# Exploring a minibinder against fructosamine kinase

The target is fructosamine kinase from the Bacteroidota/Chlorobiota group.

Target sequence: MPSDSRFQRLEPLTGTITRTRPIGGGDTSQAARIEASGGTFLAKWNAGPGGDSFEAEAEGLAALREAAHASGAELLVPEPLLAVNRAPEAEGLLLLPWIEPGDPTPGDWRRFGRALATLHRAEPPEAQTAGASGAYGWHADNWIGSKPQHNGWLNDWPTFFGERRLLAQAEVVRASGSVSGAGADAWQAEWDGPLARLVARLPEILPARPHPSVLHGDLWAGNALAASGGRFALIDPAVYVGDREADLAMTELFGSFAPAFYEGYREAWPLAPGYAARREVYNLFHRINHLTHGPGYAQGVAAVLAQFE

Starting binder: MKLEIYVRKSPFGKYGKEPIPSRLLEILLSFLKDAPFSDDDDERSFYLLDDDGEPPFFKVRRIR

Computed backbone of the complex, before any changes:
Amino acid sequence: MPSDSRFQRLEPLTGTITRTRPIGGGDTSQAARIEASGGTFLAKWNAGPGGDSFEAEAEGLAALREAAHASGAELLVPEPLLAVNRAPEAEGLLLLPWIEPGDPTPGDWRRFGRALATLHRAEPPEAQTAGASGAYGWHADNWIGSKPQHNGWLNDWPTFFGERRLLAQAEVVRASGSVSGAGADAWQAEWDGPLARLVARLPEILPARPHPSVLHGDLWAGNALAASGGRFALIDPAVYVGDREADLAMTELFGSFAPAFYEGYREAWPLAPGYAARREVYNLFHRINHLTHGPGYAQGVAAVLAQFE
Amino acid sequence: MKLEIYVRKSPFGKYGKEPIPSRLLEILLSFLKDAPFSDDDDERSFYLLDDDGEPPFFKVRRIR
């Protein structure tokens, strides 16, 4: 297949490209599998509206890879080769090594659970928290999907989650116009009160100072790739330092991971009583974040808010 | 056009001026050729990993 000019620019990194194959499924970017003399790669590109995300994605992958390595966790994290955000006259580009998919056994899932617990239990690499003004957060805001994620450091976890996650994301979604196109007043009348009341209760629900863990930040089944060879690869992270239970909660939001995953995780690091309630609070962030994806997500938000009235 | 290139070893580090392998410089310049600086922004940033594990974060500034 003749190379697209966007792919020709990648050849100093890939070698001579011999085959390109489109990969379906992206909402905000396009992707292709690239076969070249230097190996097999995944290329992503984007144009149009949205925040600049590829440099942040590469930074997050690099940080997550560093934390996994430092902790000894048996996880794959692709090492990015190039990221450049779009500019007014240029598409953004991201180049990653290709990870061959595989079929995971229950043993592979159990090892993944243990590996994630190992990553979470480790102290964050010192370089990732250098200059931090608190225990929870990140050195810069980043993205979760196509939306901003606000990461200003705080020492109190319930305050961090209430302000940086729940209230901040509600404002991001409201300002986006997708939900507030049905009426900003409707949002305010229906959810602002209950959300504020839940946030005020977070010190009674969430731990004050959980272990600060490097989190994937967006850990649902689409972002955990079962790789050939029996390991799992973590992709598309929204990295920050927070409570490990936020990562675990998201594994259950859009259908659960395999039961062996949770067995392996709990074997390595058991959960404290009350996790089921905390899970619903943690996943409220993701439910709010998904309100722009269609009307079905509003019922989930309302149900969680009603649960904590 | 004159360019200044800064490098940092991690997202948490400071940018500094350091020697850059000519291969990486050629790659950076090839991207700038087709996608120059915007009208009111003299900087572009890149993540670019080299074969030897050199610092992957670059900032390129246009000198007017």
């Amino acid at each position: 297949m003749p190379s697209d000019s966007r792919f020709q620019r990648l050849e100093p990194l890939t070698g001579t490209i011999t085959r390109t194959r489109p990969i379906g499924g992206g909402d905000t970017s396009q992707a292709a599998r690239i076969e070249a003399s230097g190996g097999t790669f995944l290329a992503k590109w984007n144009a149009g509206p949205g925040g600049d995300s590829f440099e942040a994605e590469a930074e997050g992958l690099a940080a997550l890879r560093e934390a996994a390595h430092a902790s000894g966790a048996e996880l794959l994290v692709p090492e990015p080769l190039l990221a450049v955000n779009r500019a007014p006259e240029a598409e953004g580009l991201l180049l990653l090594p290709w990870i061959e998919p595989g079929d995971p056994t229950p043993g592979d899932w159990r090892r993944f659970g243990r590996a994630l617990a190992t990553l979470h239990r480790a102290e964050p690499p010192e370089a990732q928290t250098a200059g931090a003004s608190g225990a929870y957060g990140w050195h810069a805001d980043n993205w979760i999907g196509s939306k901003p994620q606000h990461n200003g450091w705080l020492n109190d976890w319930p305050t961090f989650f209430g302000e940086r996650r729940l209230l901040a994301q509600a404002e991001v979604v409201r300002a986006s116009g997708s939900v507030s196109g049905a009426g900003a007043d409707a949002w305010q009348a229906e959810w602002d009160g209950p959300l504020a009341r839940l946030v005020a209760r977070l010190p009674e629900i969430l731990p004050a100072r959980p272990h600060p863990s490097v989190l994937h930040g967006d850990l649902w089944a689409g972002n955990a790739l079962a790789a050939s060879g029996g390991r799992f690869a973590l992709i598309d992270p929204a990295v920050y330092v927070g409570d490990r239970e936020a990562d675990l909660a998201m594994t259950e939001l859009f259908g659960s991971f395999a039961p062996a995953f949770y067995e392996g995780y709990r074997e390595a690091w058991p959960l404290a009583p009350g996790y089921a309630a905390r899970r619903e609070v943690y996943n409220l962030f993701h439910r709010i974040n998904h309100l722009t994806h269609g009307p079905g997500y509003a019922q989930g938000v309302a149900a969680v808010l009603a649960q904590f009235e | 056009m004159k360019l200044e290139i800064y490098v940092r070893k991690s997202p948490f580090g400071k940018y500094g001026k350091e020697p850059i392998p000519s291969r990486l410089l050629e790659i950076l310049l090839s991207f700038l050729k087709d996608a120059p600086f915007s009208d009111d922004d003299d900087e572009r940033s890149f993540y670019l990993l080299d074969d030897d594990g050199e610092p992957p974060f670059f900032k390129v500034r246009r000198i007017r």

Every binding outcome here comes from a predicted interface, so structures and results alike are computed, not measured.

## 1. Y47M

Modeling suggests that Y47M costs the binder affinity. On the binder's second strand, Y47 rests against target A58 and P80 through A83, and hydrogen-bonds to the P80 backbone. Methionine keeps the backbone pairing with target A83 but loses the A58 contact and the P80 bond, which probably explains the drop. The starting binder remains the best design so far.

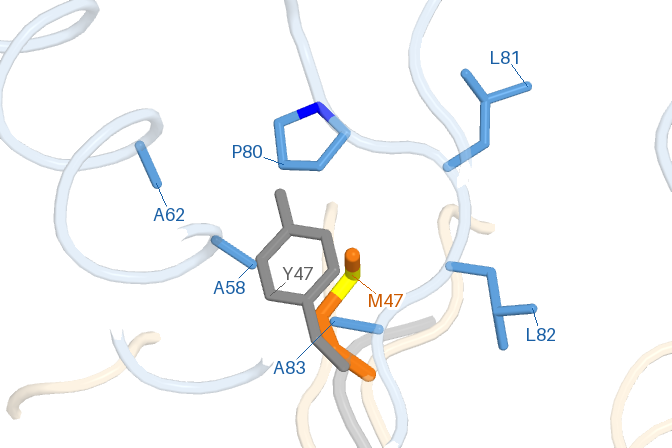
Y47M beside target A58, A62 and P80 through A83, with the old side chain in gray, the new one in orange and target residues in blue. Dashes in these pictures mark polar contacts in a single prediction; a bond that most other predictions lack is treated as absent in the text.

## 2. L49V

In the predictions, L49V appears to compromise binding. Farther along the same strand, L49 touches target E79 and L81. The shorter valine still pairs with the L81 backbone but no longer reaches E79. Binder L48 picks up target L82, while binder Y47 loses its bond to target P80 and its packing against L81 and L82, so the disturbance seems to spread.

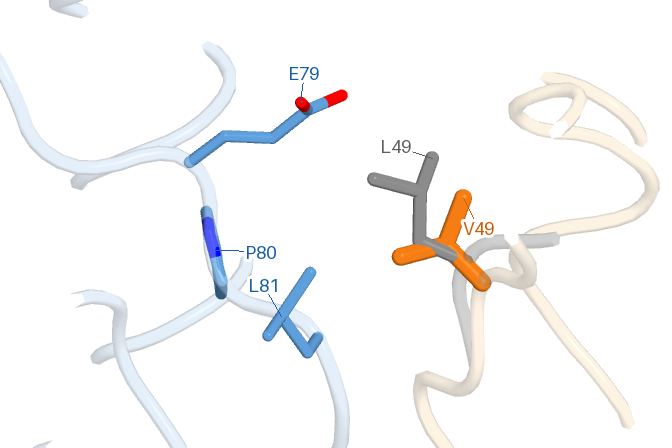
L49V with target E79, P80 and L81.

## 3. L49I

The candidate carrying L49I is predicted to underperform the best design so far. Isoleucine preserves leucine's contacts with target E79 and L81, and binder L48 gains target L82, so the contacts don't explain the loss. Both isoleucine and valine branch close to the backbone, a shape that may fit poorly here.

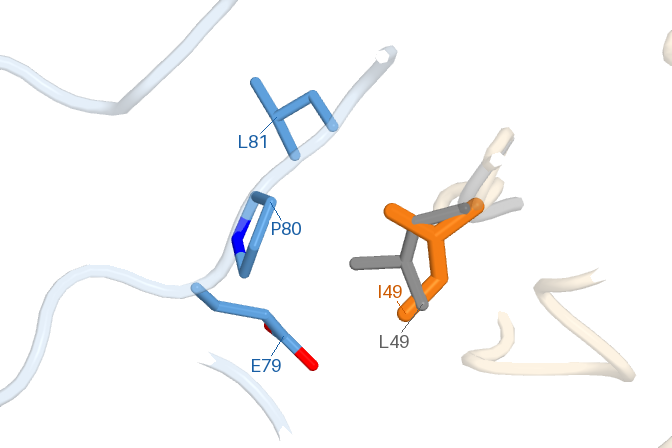
L49I with target E79, P80 and L81.

## 4. Y47R

After Y47R, the modeled interface is plausibly far less stable. The binder can no longer be placed reliably, leaving arginine's contacts unknown. A flexible, charged side chain is probably a poor replacement for a ring lying among the target's nonpolar A58, L81 and L82.

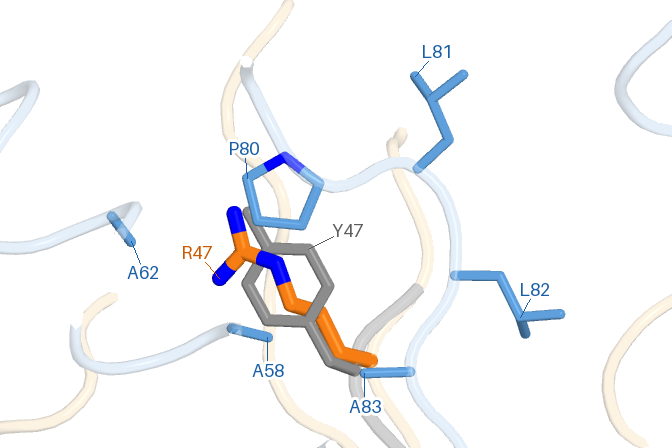
Y47R with target A58, A62 and P80 through A83.

## 5. R23L

With R23L, modeling suggests a large loss of affinity. R23, in the binder's first helix, hydrogen-bonds to the backbone of target P12. Leucine's side chain cannot make that bond, which may be the cause, although this candidate's position on the target is too uncertain to tell.

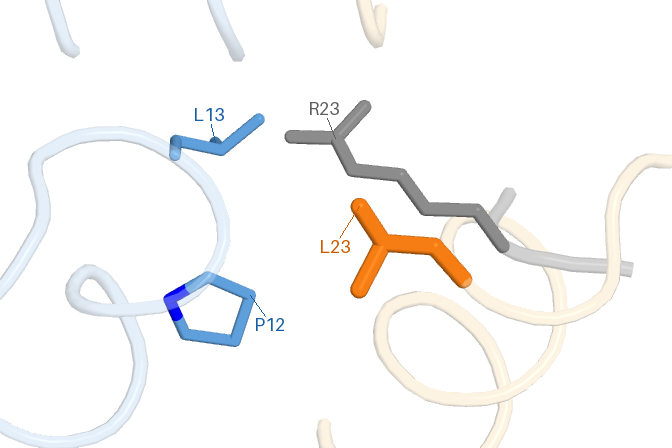
R23L near target P12 and L13.

## 6. F31E

F31E appears to weaken predicted binding. From the same helix, F31 lies against target R9, L82 and L93. Glutamate trades that packing for a salt bridge with R9, and the charge pair apparently cannot make up for leaving the hydrophobic leucines.

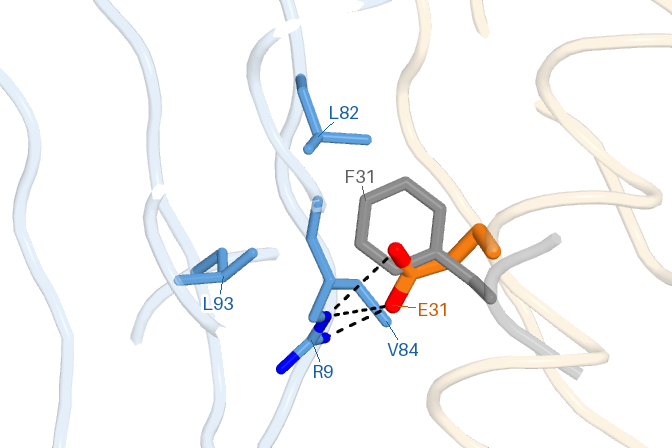
F31E among target R9, L82, V84 and L93.

## 7. L48I

The L48I candidate roughly matches the best design so far in predicted binding. This second-strand residue gives up target L13 and meets target L82 instead, plausibly an even exchange of hydrophobic contacts. The substitution is not carried forward.

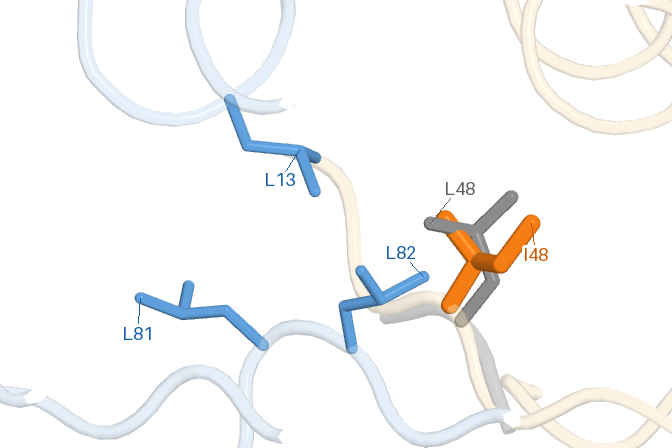
L48I with target L13, L81 and L82.

## 8. R44S

The computed interface after R44S is plausibly much less stable. R44, also on the second strand, only grazes target V84, N85 and A87, yet serine leaves the binder without a dependable placement. Such light contacts don't account for so large an effect, though arginine's reach or charge may matter.

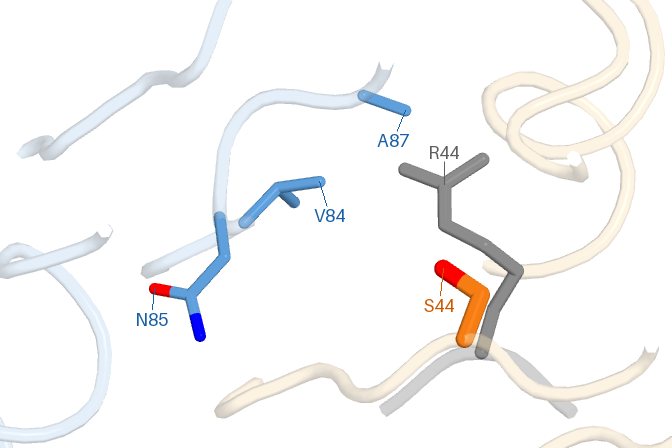
R44S near target V84, N85 and A87.

## 9. Y47L

Modeling indicates that the binder loses affinity with Y47L. No trustworthy bound arrangement emerges to compare with tyrosine's fit along target P80 through A83. Leucine lacks both the ring and the hydroxyl, suggesting that hydrophobicity alone is not enough here.

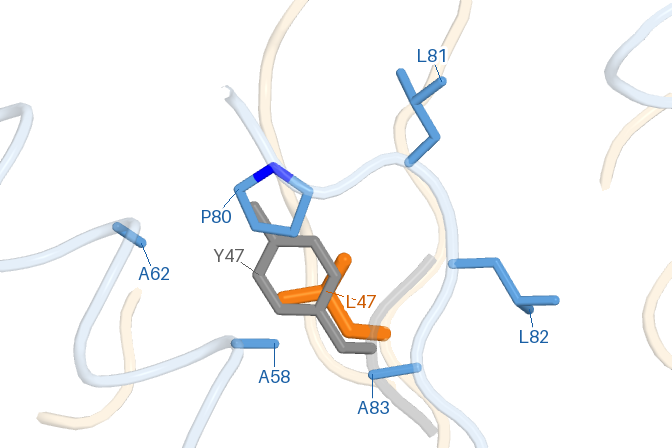
Y47L with target A58, A62 and P80 through A83.

## 10. L48V

According to the calculations, L48V appears to impair binding. Where leucine sits against target L13, valine merely brushes L13, L81 and L82. Since the similarly branched isoleucine is tolerated, valine is probably just too short.

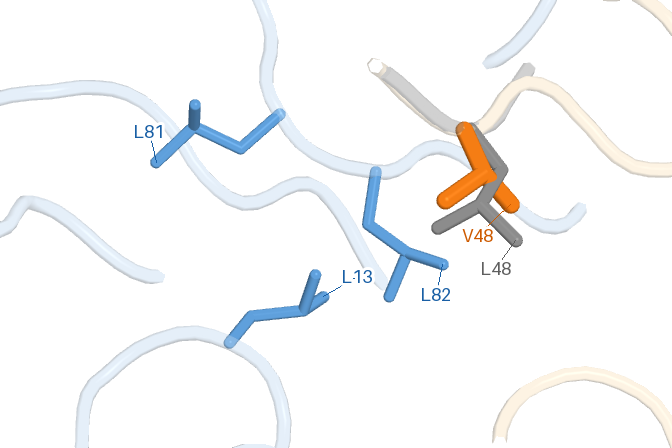
L48V with target L13, L81 and L82.

## 11. F31D

With F31D, the binder is predicted to fall far behind the best design so far. Its placement becomes uncertain, so aspartate's contacts can't be read. Like glutamate, it removes the ring that meets target L82 and L93, and its shorter reach may also make a salt bridge with target R9 harder to form.

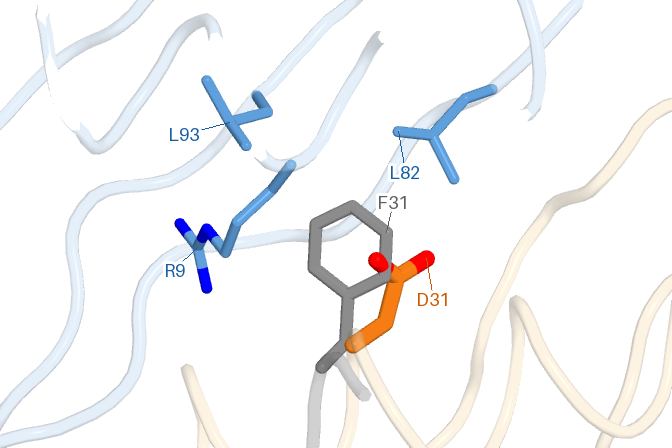
The F31D candidate laid onto the earlier design's pose, with target R9, L82 and L93.

## 12. Y47F

Y47F leaves the predicted interface plausibly less stable. Phenylalanine retains tyrosine's packing partners and the backbone pairing with target A83. It even adds target A62, while binder L48 gains target L82. What disappears is the hydrogen bond to the target's P80 backbone, which points to tyrosine's hydroxyl as valuable in its own right.

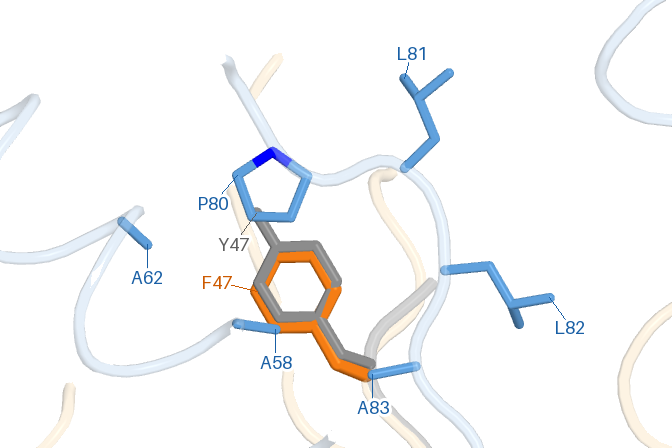
Y47F with target A58, A62 and P80 through A83.

## 13. R23M

Modeling suggests that R23M lowers affinity. Arginine's bond to the backbone of target P12 is gone, and methionine finds no lasting contact in its place. Together with the leucine result, this implies that the position needs a hydrogen-bond donor. The starting binder is still the best design so far.

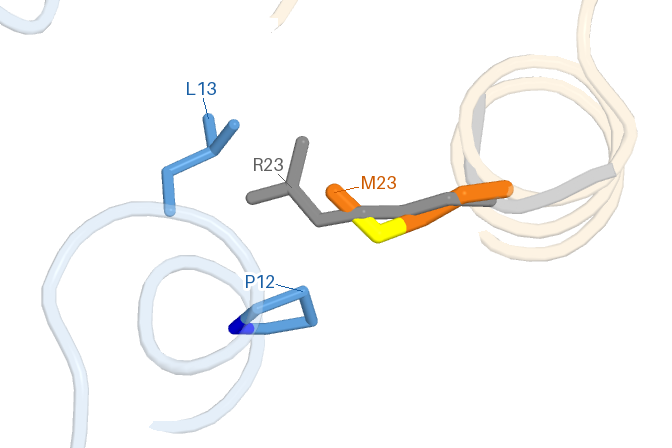
R23M near target P12 and L13.

## 14. D34Y

In the predictions, D34Y appears to boost binding. D34, in the binder's first helix, hardly reaches target R9 and E89. Tyrosine settles against target R9, A90, E91 and L93 and hydrogen-bonds to the E91 backbone. The gain likely reflects this added packing and bonding, perhaps helped by removing a negative charge near an acidic target loop. D34Y is carried forward.

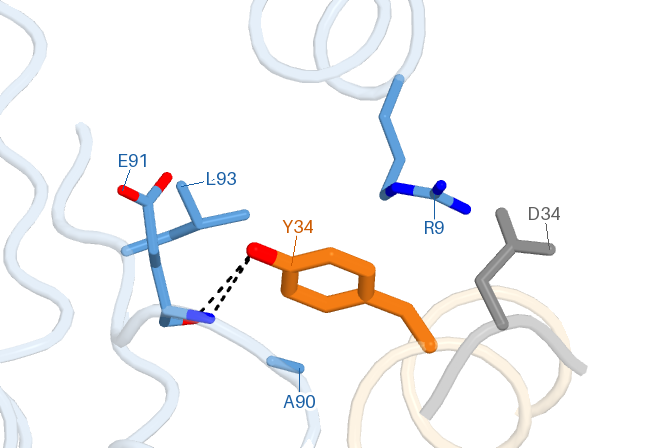
D34Y with target R9, A90, E91 and L93.

## 15. F57M

The candidate adding F57M is expected to bind less well than the best design so far. On the binder's third strand, either side chain touches target E59. Elsewhere, binder I27 loses target L13 and binder Y47 loses its bond to target P80, so the ring may help hold the wider interface in position. F57 stays.

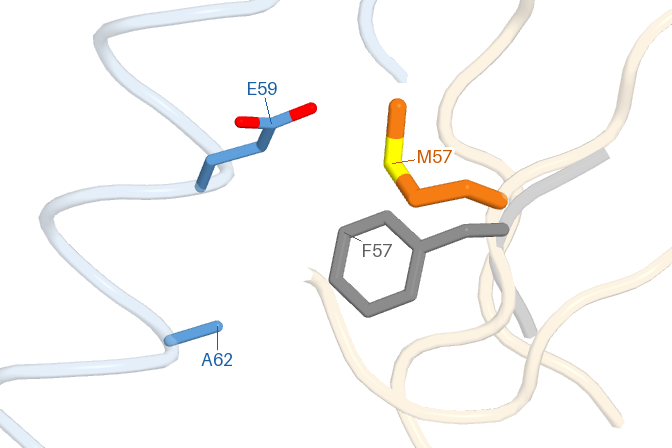
F57M beside target E59 and A62.

## 16. E54V

After E54V, the modeled interface is plausibly far more stable. Neither glutamate nor valine at this binder loop position makes a persistent target contact, although binder F57 now also reaches target A62. The contacts alone don't explain a gain this large. Valine may reshape the loop, or losing the charge may ease repulsion from acidic target residues. E54V joins D34Y in the best design so far.

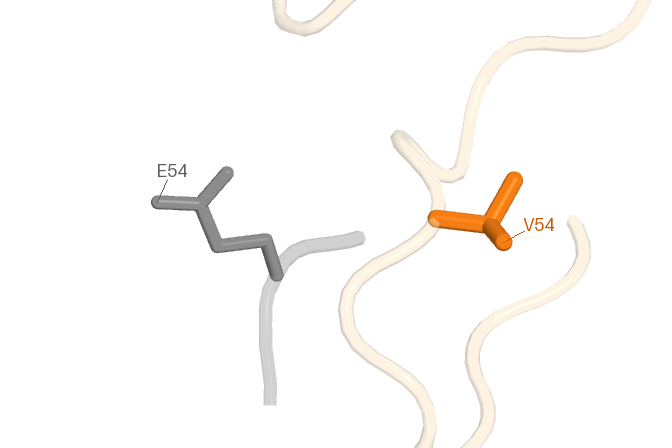
E54V with the old binder laid onto the new pose and no target residue close enough to draw.

## 17. Y34F

Y34F appears to compromise predicted binding severely. Phenylalanine keeps only the contact with target R9, losing the packing against A90, E91 and L93 along with the E91 backbone bond. The two side chains differ only by a hydroxyl, so that group probably anchors the ring against the target loop. Y34 stays.

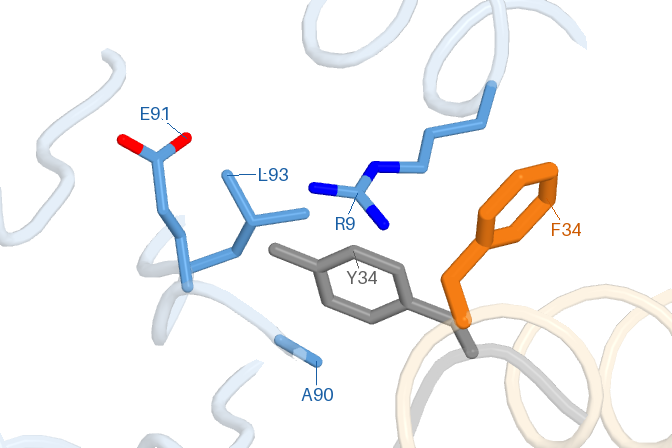
Y34F with target R9, A90, E91 and L93.

## The final design

The best design overall is candidate 16, which carries D34Y and E54V and is predicted to bind far better than the starting binder.

Final binder: MKLEIYVRKSPFGKYGKEPIPSRLLEILLSFLKYAPFSDDDDERSFYLLDDDGVPPFFKVRRIR

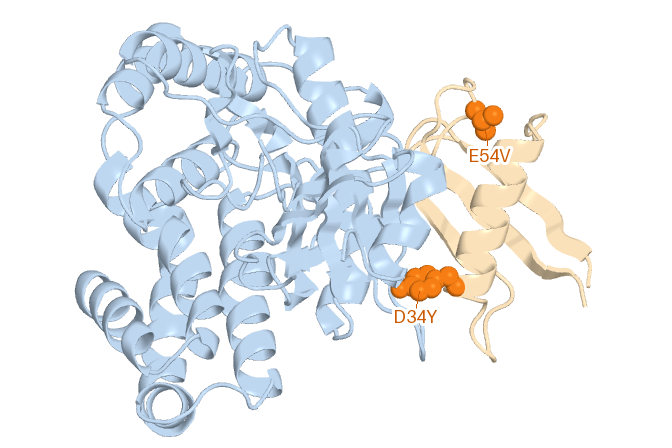
The whole final complex, with the target in pale blue, the binder in pale orange and the side chains changed by D34Y and E54V as orange spheres.

## What this target wants from a binder

The predictions favor a binder strand whose positions 47 and 49 pair with the backbone of target A83 and L81. Tyrosine is preferred at 47, apparently because it combines ring packing with a hydrogen bond to the target backbone. Position 49 favors leucine over valine or isoleucine, while 48 accepts leucine or isoleucine. Arginine is worth keeping at 44: in the final model it forms a salt bridge with target E55 and a hydrogen bond to the backbone of target N85.

On the binder's helix, the predictions favor arginine at 23 to bond with target P12, phenylalanine at 31 to cover the patch around target L82, and tyrosine at 34 to bond with the backbone of target E91. Elsewhere in the binder, phenylalanine beats methionine at 57, and valine does far better than glutamate at 54 despite making no steady contact. Binder P11, F12, I27, S45 and F46 also line the interface, but their preferences are untested.

The changes to avoid, by these predictions, are removing either tyrosine's hydroxyl at 34 or 47, placing an acid at 31 or arginine at 47, shortening 48 or 49 to valine, cutting 44 back to serine, and making 23 nonpolar.